Client: This site on a bacterial AMMECR1 domain-containing protein mixes greasy side chains with acidic and basic ones. How can a 65-residue minibinder cover the greasy parts without leaving the charges unpaired?

The target is: MSFADEALQAVRKTLEAVLAGRLAPQLTFADPRFKEQCGIFVTLKKHGELRGCIGLIRGVEPLAEAISEMAVAAATHDPRFPKVRLDELADIDIEISVLTPMSKVSDISEIKIGRDGLLLQYRGHSGLLLPQVPVEWNWDVEEFLENLCHKAGLPPGSHQEPGAVLLKFSADIFSENRREQV

The starting binder is: SISPAFLLLLKEFRKIVYGIKDPEEREKAFEEAVEIAKKDAKGDEKRFEEYVLLLEEVKNGGYAR

In silico complex, binder last:
């Protein structure tokens, strides 16, 4: 069983138990990557639409622990959405993003759509967008940056201000909703 | 780099802050978590800064879409 299969099954098993009112299962993992500490996001989609997405940019604990916690957070603690009900799980597709380390962006020409996620920090504001987001919305780099500023609660162009910190990262992305190769 | 005590604080803070809808109440919870993190850092300024960044990430939703 692949790392992706173990990760996706762990999320689904956790949500099945927790949303039914049971304790999160204690899961064991075969793949050694589950001992690594990296950023992780769990994304839930219902009928192709965002239903929850919670994670942490920086790894602070092994993925074996973080994955269940982010699954529960995405389902029950995303303030943009009502808590997921158990009866919704059949209509939900799970996506997992395992992040690479952050690096500073010196020039916006360094940003590649489809490869890079972005983090903007400025004057106590922050905003984060995953690498798949601009692809899903068909954004160019300028639109990506405009939406990143908006996400941070900042005016367009804030990433250019003195004192703004713009970081990039990438992700290994795994999804239950895969299309067959034709 | 982060202590086990701080990791527990971060997890508890996530549970608390995601249940709070009032922005003022959420900010108060954040300030209380920062004070606990300051004591855990034991005067290590770099460690404390790292703790605050993690708490801010959680306070701001921890979402990316």
């Amino acid at each position: 069983m692949s790392f992706a299969d173990e990760a996706l099954q762990a999320v689904r098993k956790t949500l099945e138990a927790v949303l039914a009112g049971r304790l999160a299962p204690q899961l064991t993992f075969a793949d050694p990557r589950f001992k690594e500490q990296c950023g992780i996001f769990v994304t839930l989609k219902k009928h192709g639409e965002l239903r929850g997405c919670i994670g942490l940019i920086r790894g602070v604990e092994p993925l074996a622990e973080a994955i269940s916690e982010m699954a529960v957070a995405a389902a029950t603690h995303d303030p943009r959405f009502p808590k997921v009900r158990l009866d919704e799980l059949a209509d939900i597709d799970i996506e997992i993003s395992v992040l690479t380390p952050m690096s500073k962006v010196s020039d916006i020409s360094e940003i590649k759509i489809g490869r890079d996620g972005l983090l903007l920090q400025y004057r106590g504001h922050s905003g984060l967008l995953l690498p798949q987001v601009p692809v899903e919305w068909n954004w160019d780099v300028e639109e990506f940056l405009e939406n990143l500023c908006h996400k941070a609660g900042l005016p367009p162009g804030s990433h250019q201000e003195p004192g703004a910190v713009l970081l990039k990262f990438s992700a290994d992305i795994f999804s239950e909703n895969r299309r067959e190769q034709v | 780099s982060i202590s086990p005590a701080f990791l527990l604080l971060l997890k508890e803070f996530r549970k608390i802050v995601y249940g709070i809808k009032d922005p003022e109440e959420r900010e108060k919870a954040f300030e209380e978590a920062v004070e606990i993190a300051k004591k855990d850092a034991k005067g290590d300024e770099k460690r404390f800064e790292e703790y605050v960044l993690l708490l801010e990430e959680v306070k701001n939703g921890g979402y990316a879409r």

Consultant: At the start, its first and third helices lie against the target around Val60, while its tail, residues 62 to 65, reaches the target's Phe41, Cys53 and Leu130. Every structure and outcome here is computed from a model, not measured.

Client: Taking the start as the current lead, does L10G/R14A/A64P tend to improve or spoil predicted binding?

Consultant: It is predicted to spoil it badly. Binder Leu10 and Arg14 only graze the target, but Ala64 makes a backbone hydrogen bond to target Leu130. Proline has no amide hydrogen to donate, and glycine can loosen a helix. Either may matter, though the variant has no reliable pose to inspect.

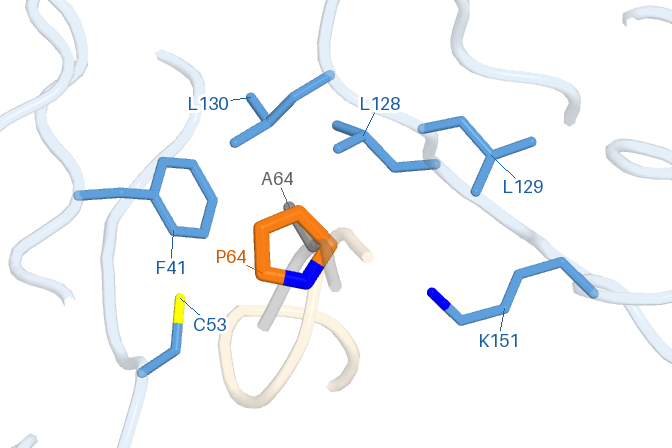
A64P near target Phe41, Cys53 and Leu130, with the old side chain gray, the new one orange and target residues blue. Here and below, any dashes link polar atoms that lie close in one sampled model; a bond that most other predictions lack is treated as absent in the text.

Client: What is the expected outcome of L7F/Y18F?

Consultant: Binding is expected to be impaired. In the lead, Leu7 rests on target Val60 and Glu61, and Tyr18 on target Ile54 and His77. One swap adds bulk and the other removes a hydroxyl, but the placement is too uncertain to tell which hurts.

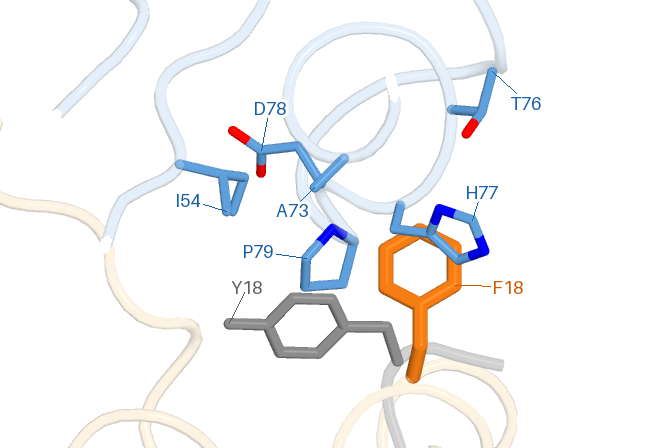
Y18F with target Ile54, Ala73 and His77.

Client: Would L7M/L54W/G62W be expected to bind less well?

Consultant: Yes, weaker binding is predicted. Binder Leu7 and Leu54 both touch target Val60, and Gly62 bonds backbone to backbone with target Gly55. Tryptophans might crowd these spots, though the model settles on no clear arrangement.

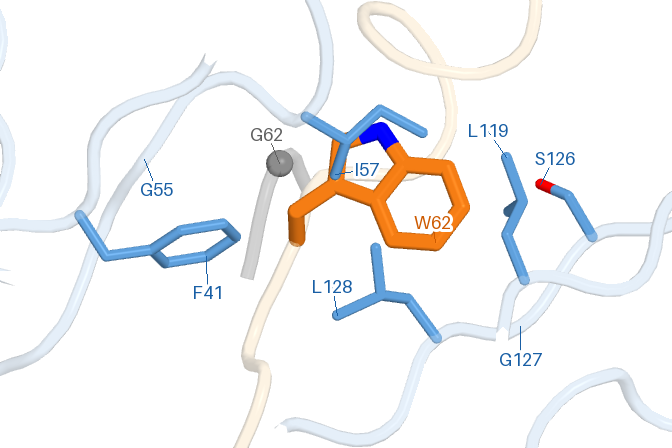
G62W with target Phe41, Gly55 and Ile57.

Client: Does E57R/A64L improve modelled binding, or is it a liability?

Consultant: It's a large predicted liability. Binder Glu57 lies against target Leu56 and Ile57, hydrogen bonding to the latter's backbone. The swaps reverse its charge near target Arg58 and enlarge Ala64 beside target Phe41. Repulsion and crowding are both guesses, since no dependable pose emerges.

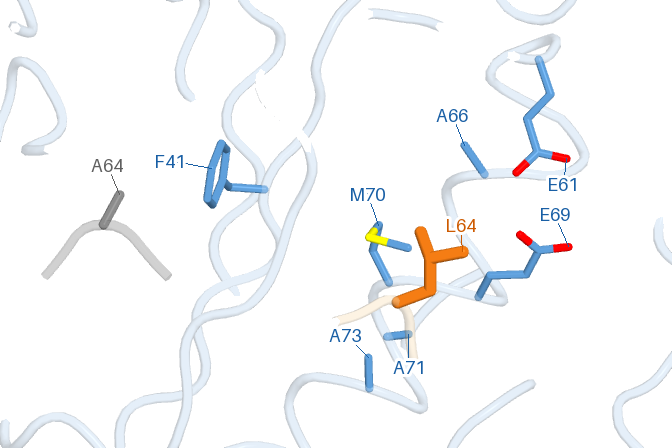
A64L, laid onto the earlier design's pose, with target Phe41, Glu69 and Met70.

Client: Does K11H/V58W/R65I help or harm?

Consultant: It is expected to do considerable harm. The lead's Lys11 pairs with target Glu61 and Glu69, its Arg65 pairs with target Glu95 and Glu136, and its Val58 hardly touches. The new contacts are unresolved, but giving up positive charges at both acidic patches is a plausible cause.

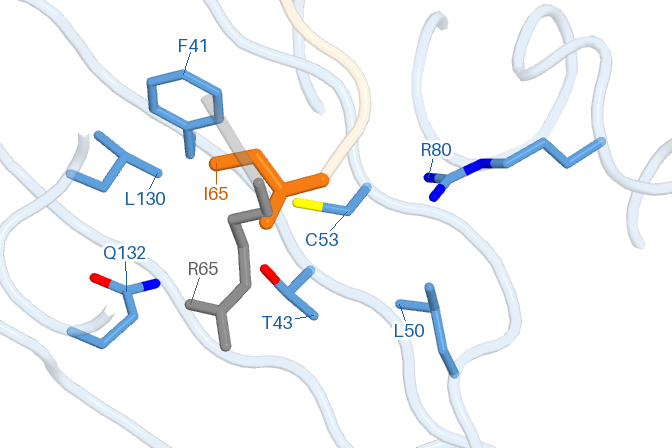
R65I with target Thr43, Leu50 and Cys53.

Client: What should I expect from L7F/L10R/Y63L?

Consultant: Poorer binding is predicted. The swaps enlarge binder Leu7, put a charge near the target's greasy Leu56 and Val60, and remove the binder's Tyr63 ring from target Ile54 and Arg80. Without a trustworthy pose, I cannot divide the blame.

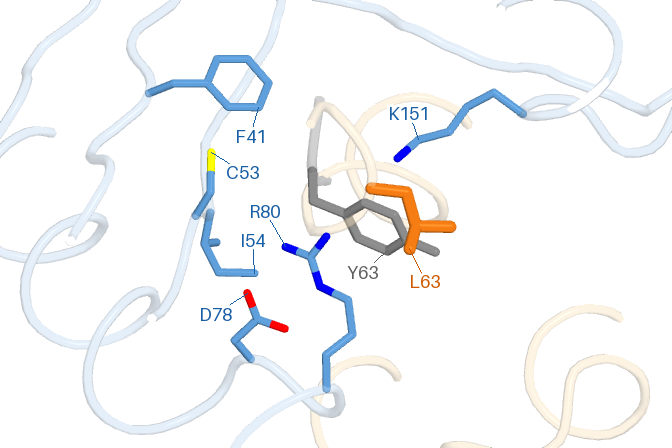
Y63L with target Ile54, Arg80 and Lys151.

Client: Would E57D/Y63K be expected to weaken binding?

Consultant: No, comparable binding is predicted, so the start remains the lead. Binder Asp57 still touches target Ile57 but loses the backbone bond, and Lys63 only brushes target Arg80. Meanwhile binder Arg14 gains a salt bridge to target Glu69, perhaps offsetting those losses.

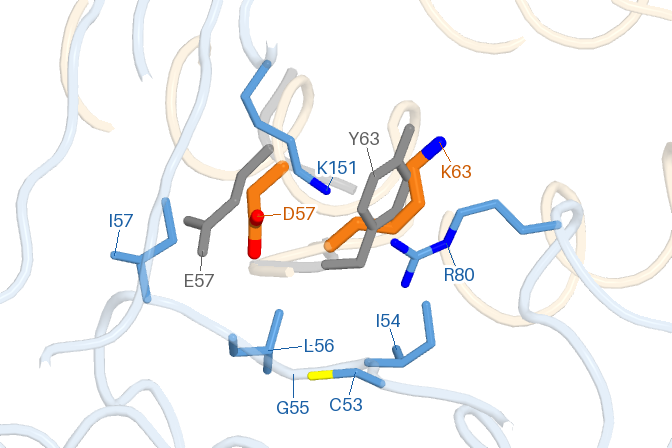
Y63K and E57D with target Ile54, Ile57 and Arg80.

Client: Is L10Y/E57D an asset or a liability?

Consultant: A predicted asset, and it becomes the current lead. Binder Tyr10 packs against target Val60, which leucine scarcely reached, and Asp57 now forms a salt bridge with target Arg58. Binder Arg14 also engages target Leu56, Glu61 and Glu69, although Tyr18 leaves target His77. Asp57 brought no net gain in the previous trial, so Tyr10 may contribute, but neither swap appears alone.

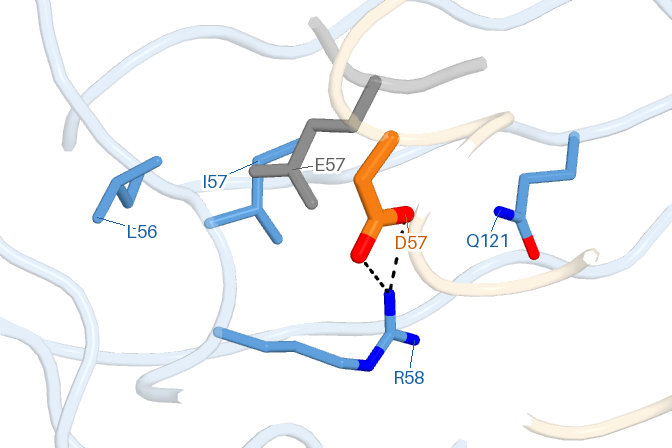
E57D with target Leu56, Ile57 and Arg58.

Client: Does K11R/L54I tend to improve things or spoil them?

Consultant: It tends to spoil modelled binding. Binder Arg11 adds target Glu65 to its acidic partners, but Ile54 keeps only target Val60 and loses Arg58. Binder Leu7 and Leu53 also lose packing. The extra salt bridge apparently cannot pay for a looser fit of the helices.

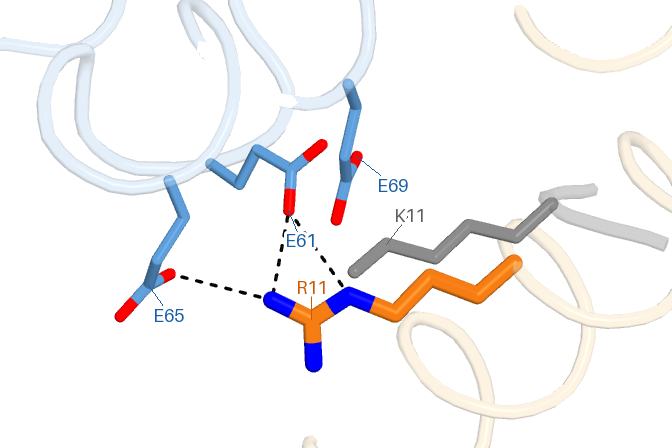
K11R with target Glu61, Glu65 and Glu69.

Client: What is the forecast for Y10Q/G19H/A64P?

Consultant: It is expected to be impaired relative to the lead. Binder Gln10 still touches target Val60, His19 reaches target His77, and Pro64 adds packing on target Cys53. However, binder Arg14 loses target Leu56 and Glu61, and Tyr18 loses a hydrogen bond to the backbone of target Gly55. Those losses may outweigh the gains.

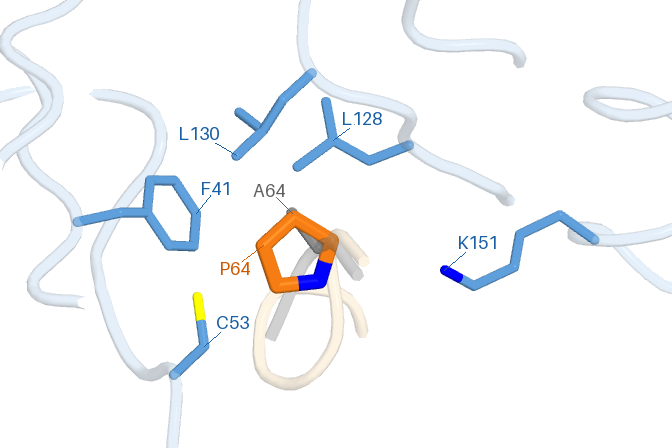
A64P with target Phe41, Cys53 and Leu128.

Client: Is Y63Q/A64G predicted to bind less well?

Consultant: No, better binding is expected, and both swaps are carried forward. Binder Gln63 stays on target Arg80 while giving up the tyrosine's packing on target Ile54 and Pro79. Gly64 trades alanine's greasy contacts for backbone hydrogen bonds to target Cys53 and Leu130. I infer that a residue without a side chain lets the tail settle closer, though Gln63 may share the credit.

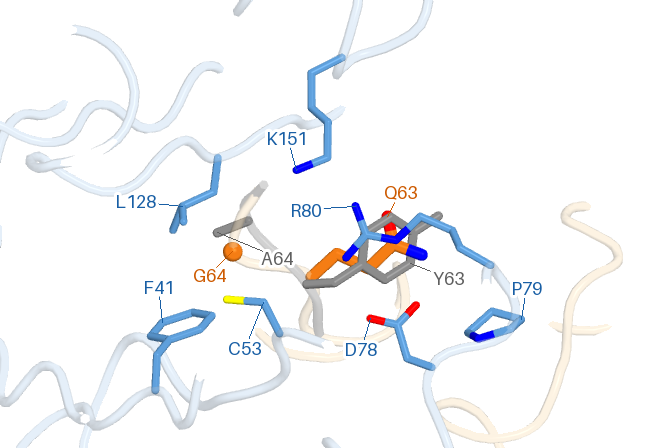
Y63Q and A64G with target Phe41, Cys53 and Arg80.

Client: Does G61M/G64L improve computed binding, or detract from it?

Consultant: It is predicted to detract. Binder Met61 gains packing on target Leu56, but Leu64 loses glycine's backbone bonds and merely skims target Phe41. Next door, binder Gln63 leaves target Arg80, and Arg65 loses its salt bridge to target Glu136. The added bulk seems to displace the tail.

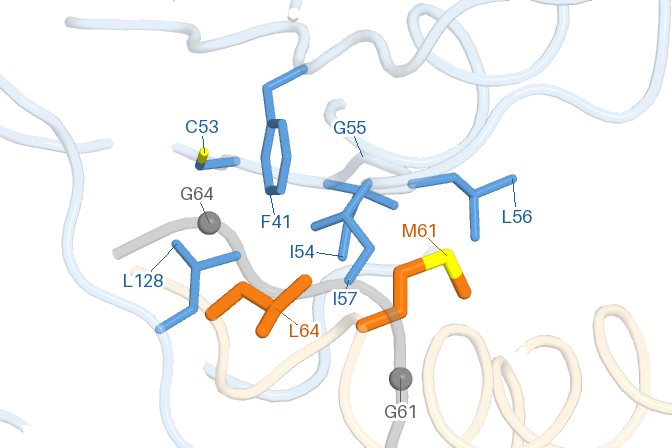
G64L and G61M with target Phe41, Cys53 and Leu56.

Client: Does P23K/G62P/R65Y help or harm?

Consultant: It is predicted to help, making this the current lead. Binder Pro62 keeps the backbone bond to target Gly55 and adds packing on target Phe41 and Ile57. Binder Arg65 paired with target Glu136 but sat near the like-charged Lys45. Tyr65 instead hydrogen bonds to target Lys45, Glu95 and Glu136, and extends the packing to Leu130 and Gln132. A neutral hydroxyl can both donate and accept, which should suit this mixed pocket. Binder Lys23 only grazes target His125, and no swap's share is isolated.

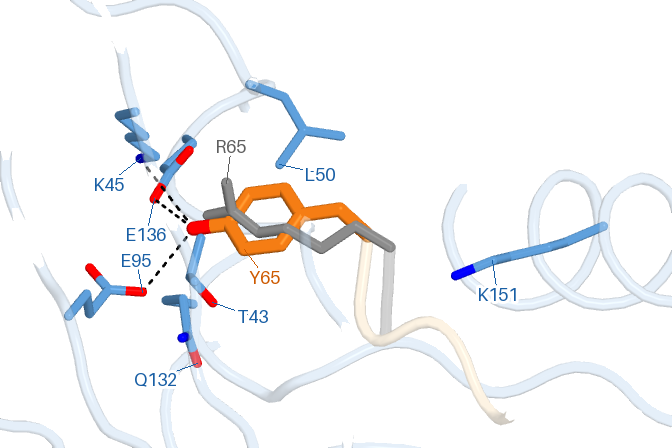
R65Y with target Lys45, Glu95 and Glu136.

Client: What is the expected outcome of R14V/D57E?

Consultant: Much weaker binding is predicted. Binder Val14 keeps target Leu56 but loses arginine's packing on target Met70 and its salt bridges to Glu61 and Glu69. Binder Glu57 preserves the pairing with target Arg58, so I suspect position 14 more, although binder Leu54 and Asn60 lose contacts too.

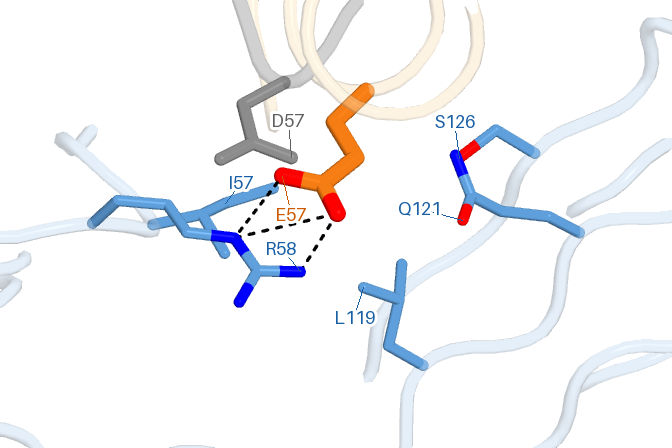
D57E with target Ile57, Arg58 and Leu119.

Client: Would K11R/Y65K be expected to bind less well than the lead?

Consultant: Yes, far weaker binding is expected. Binder Arg11 keeps the same acidic partners as lysine. Lys65 forms salt bridges with target Glu95 and Glu136, but loses some of the ring's packing and restores a positive charge beside target Lys45. That suggests the pocket needs more than charge pairing, though Arg11 may also cost something.

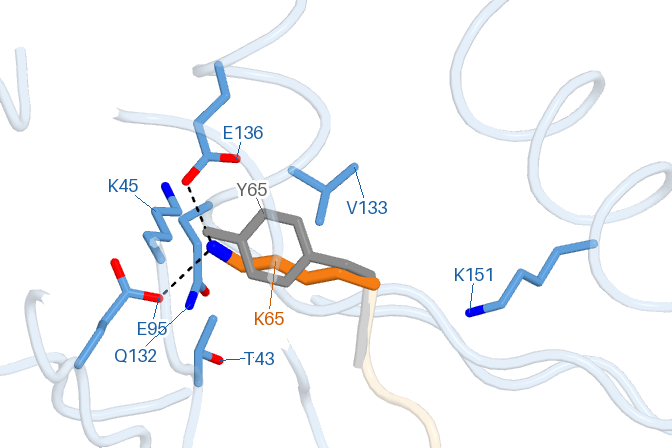
Y65K with target Lys45, Glu95 and Glu136.

Client: Is R14K/G64P an improvement or a liability?

Consultant: A severe liability, by prediction. Binder Lys14 retains the salt bridges but loses arginine's packing on target Leu56 and Met70. Pro64 gains greasy contacts while losing the backbone bonds to target Cys53 and Leu130. Binder Lys11, Tyr18 and Gly19 shed polar contacts as well, so the damage appears widespread.

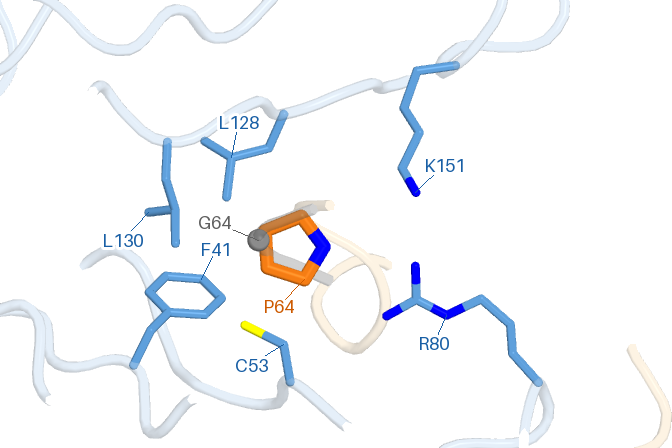
G64P with target Phe41, Cys53 and Leu130.

Client: Does L53Q/Y65F tend to improve or spoil modelled binding?

Consultant: The prediction is that it spoils it. Binder Gln53 lies on target Arg58 as leucine did. Phe65 keeps the ring's packing but cannot hydrogen bond through its side chain to target Lys45, Glu95 or Glu136. That points to the missing hydroxyl, although binder Tyr18, Gly19 and Asn60 also lose hydrogen bonds.

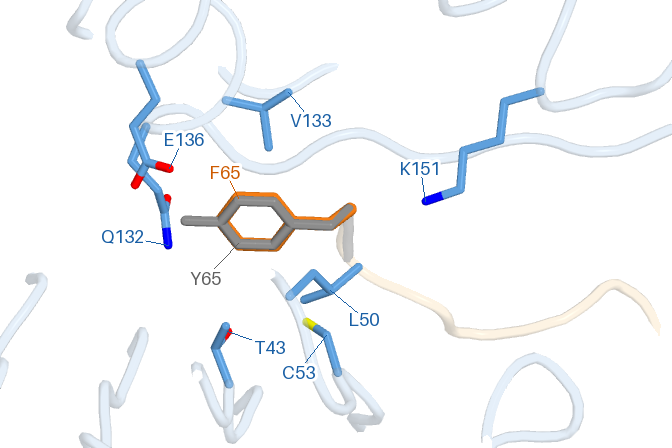
Y65F with target Thr43, Leu50 and Glu136.

Client: What is expected of D57I/Q63L?

Consultant: Binding is predicted to be much impaired. Binder Ile57 still touches the target's own Ile57 but forfeits the salt bridge to target Arg58. Binder Leu63 loses the backbone bond to target Lys151 and only brushes Arg80. Greasy side chains seem poorly matched to these basic neighbours.

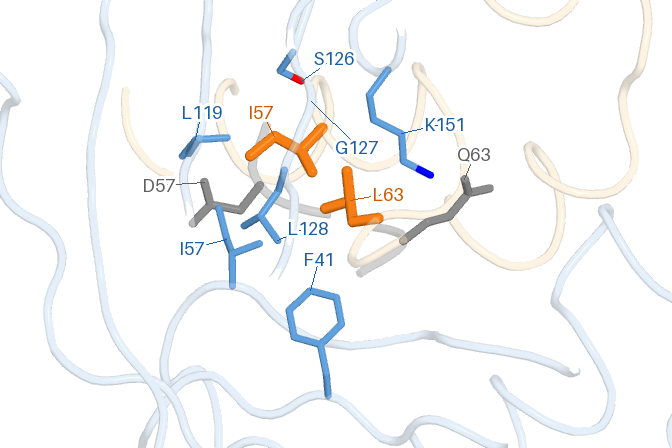
Q63L and D57I with target Phe41, Ile57 and Lys151.

Client: Which design comes out best overall?

Consultant: The one carrying L10Y/P23K/E57D/G62P/Y63Q/A64G/R65Y. It is predicted to bind far better than the start, and its modelled interface is confident.

Its sequence is: SISPAFLLLYKEFRKIVYGIKDKEEREKAFEEAVEIAKKDAKGDEKRFEEYVLLLEDVKNGPQGY

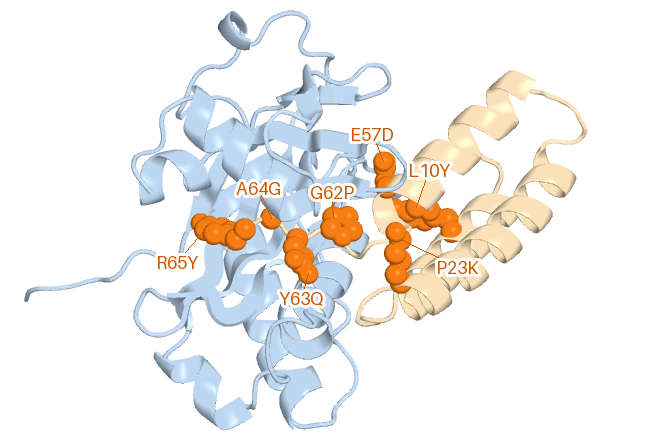
The whole final complex, with the target pale blue, the binder pale orange and side chains that differ from the start as orange spheres.

Client: So what does this target want from a binder?

Consultant: The predictions favor a closely fitted tail. That means proline at binder position 62 against target Phe41 and Ile57, polar glutamine at 63 beside target Arg80, and glycine at 64 for backbone bonds to target Cys53 and Leu130. At 65 they favor tyrosine, whose ring packs while its hydroxyl meets target Lys45, Glu95 and Glu136.

Along the helices, they favor Leu7, Tyr10 and Leu54 around target Val60, and Asp57 opposite target Arg58. Binder Lys11 and Arg14 answer target Glu61 and Glu69, with the arginine also supplying packing. Just beyond the first helix, Tyr18 covers target Ile54 and bonds to the backbone of Gly55.

They disfavor leucine or proline at 64, leucine at 63, lysine or phenylalanine in place of Tyr65, shortening Arg14 and removing the acid at 57. Since every trial combines swaps, each preference is an inference, but together they suggest that extra greasy contact seldom repays the loss of a well-placed polar bond here.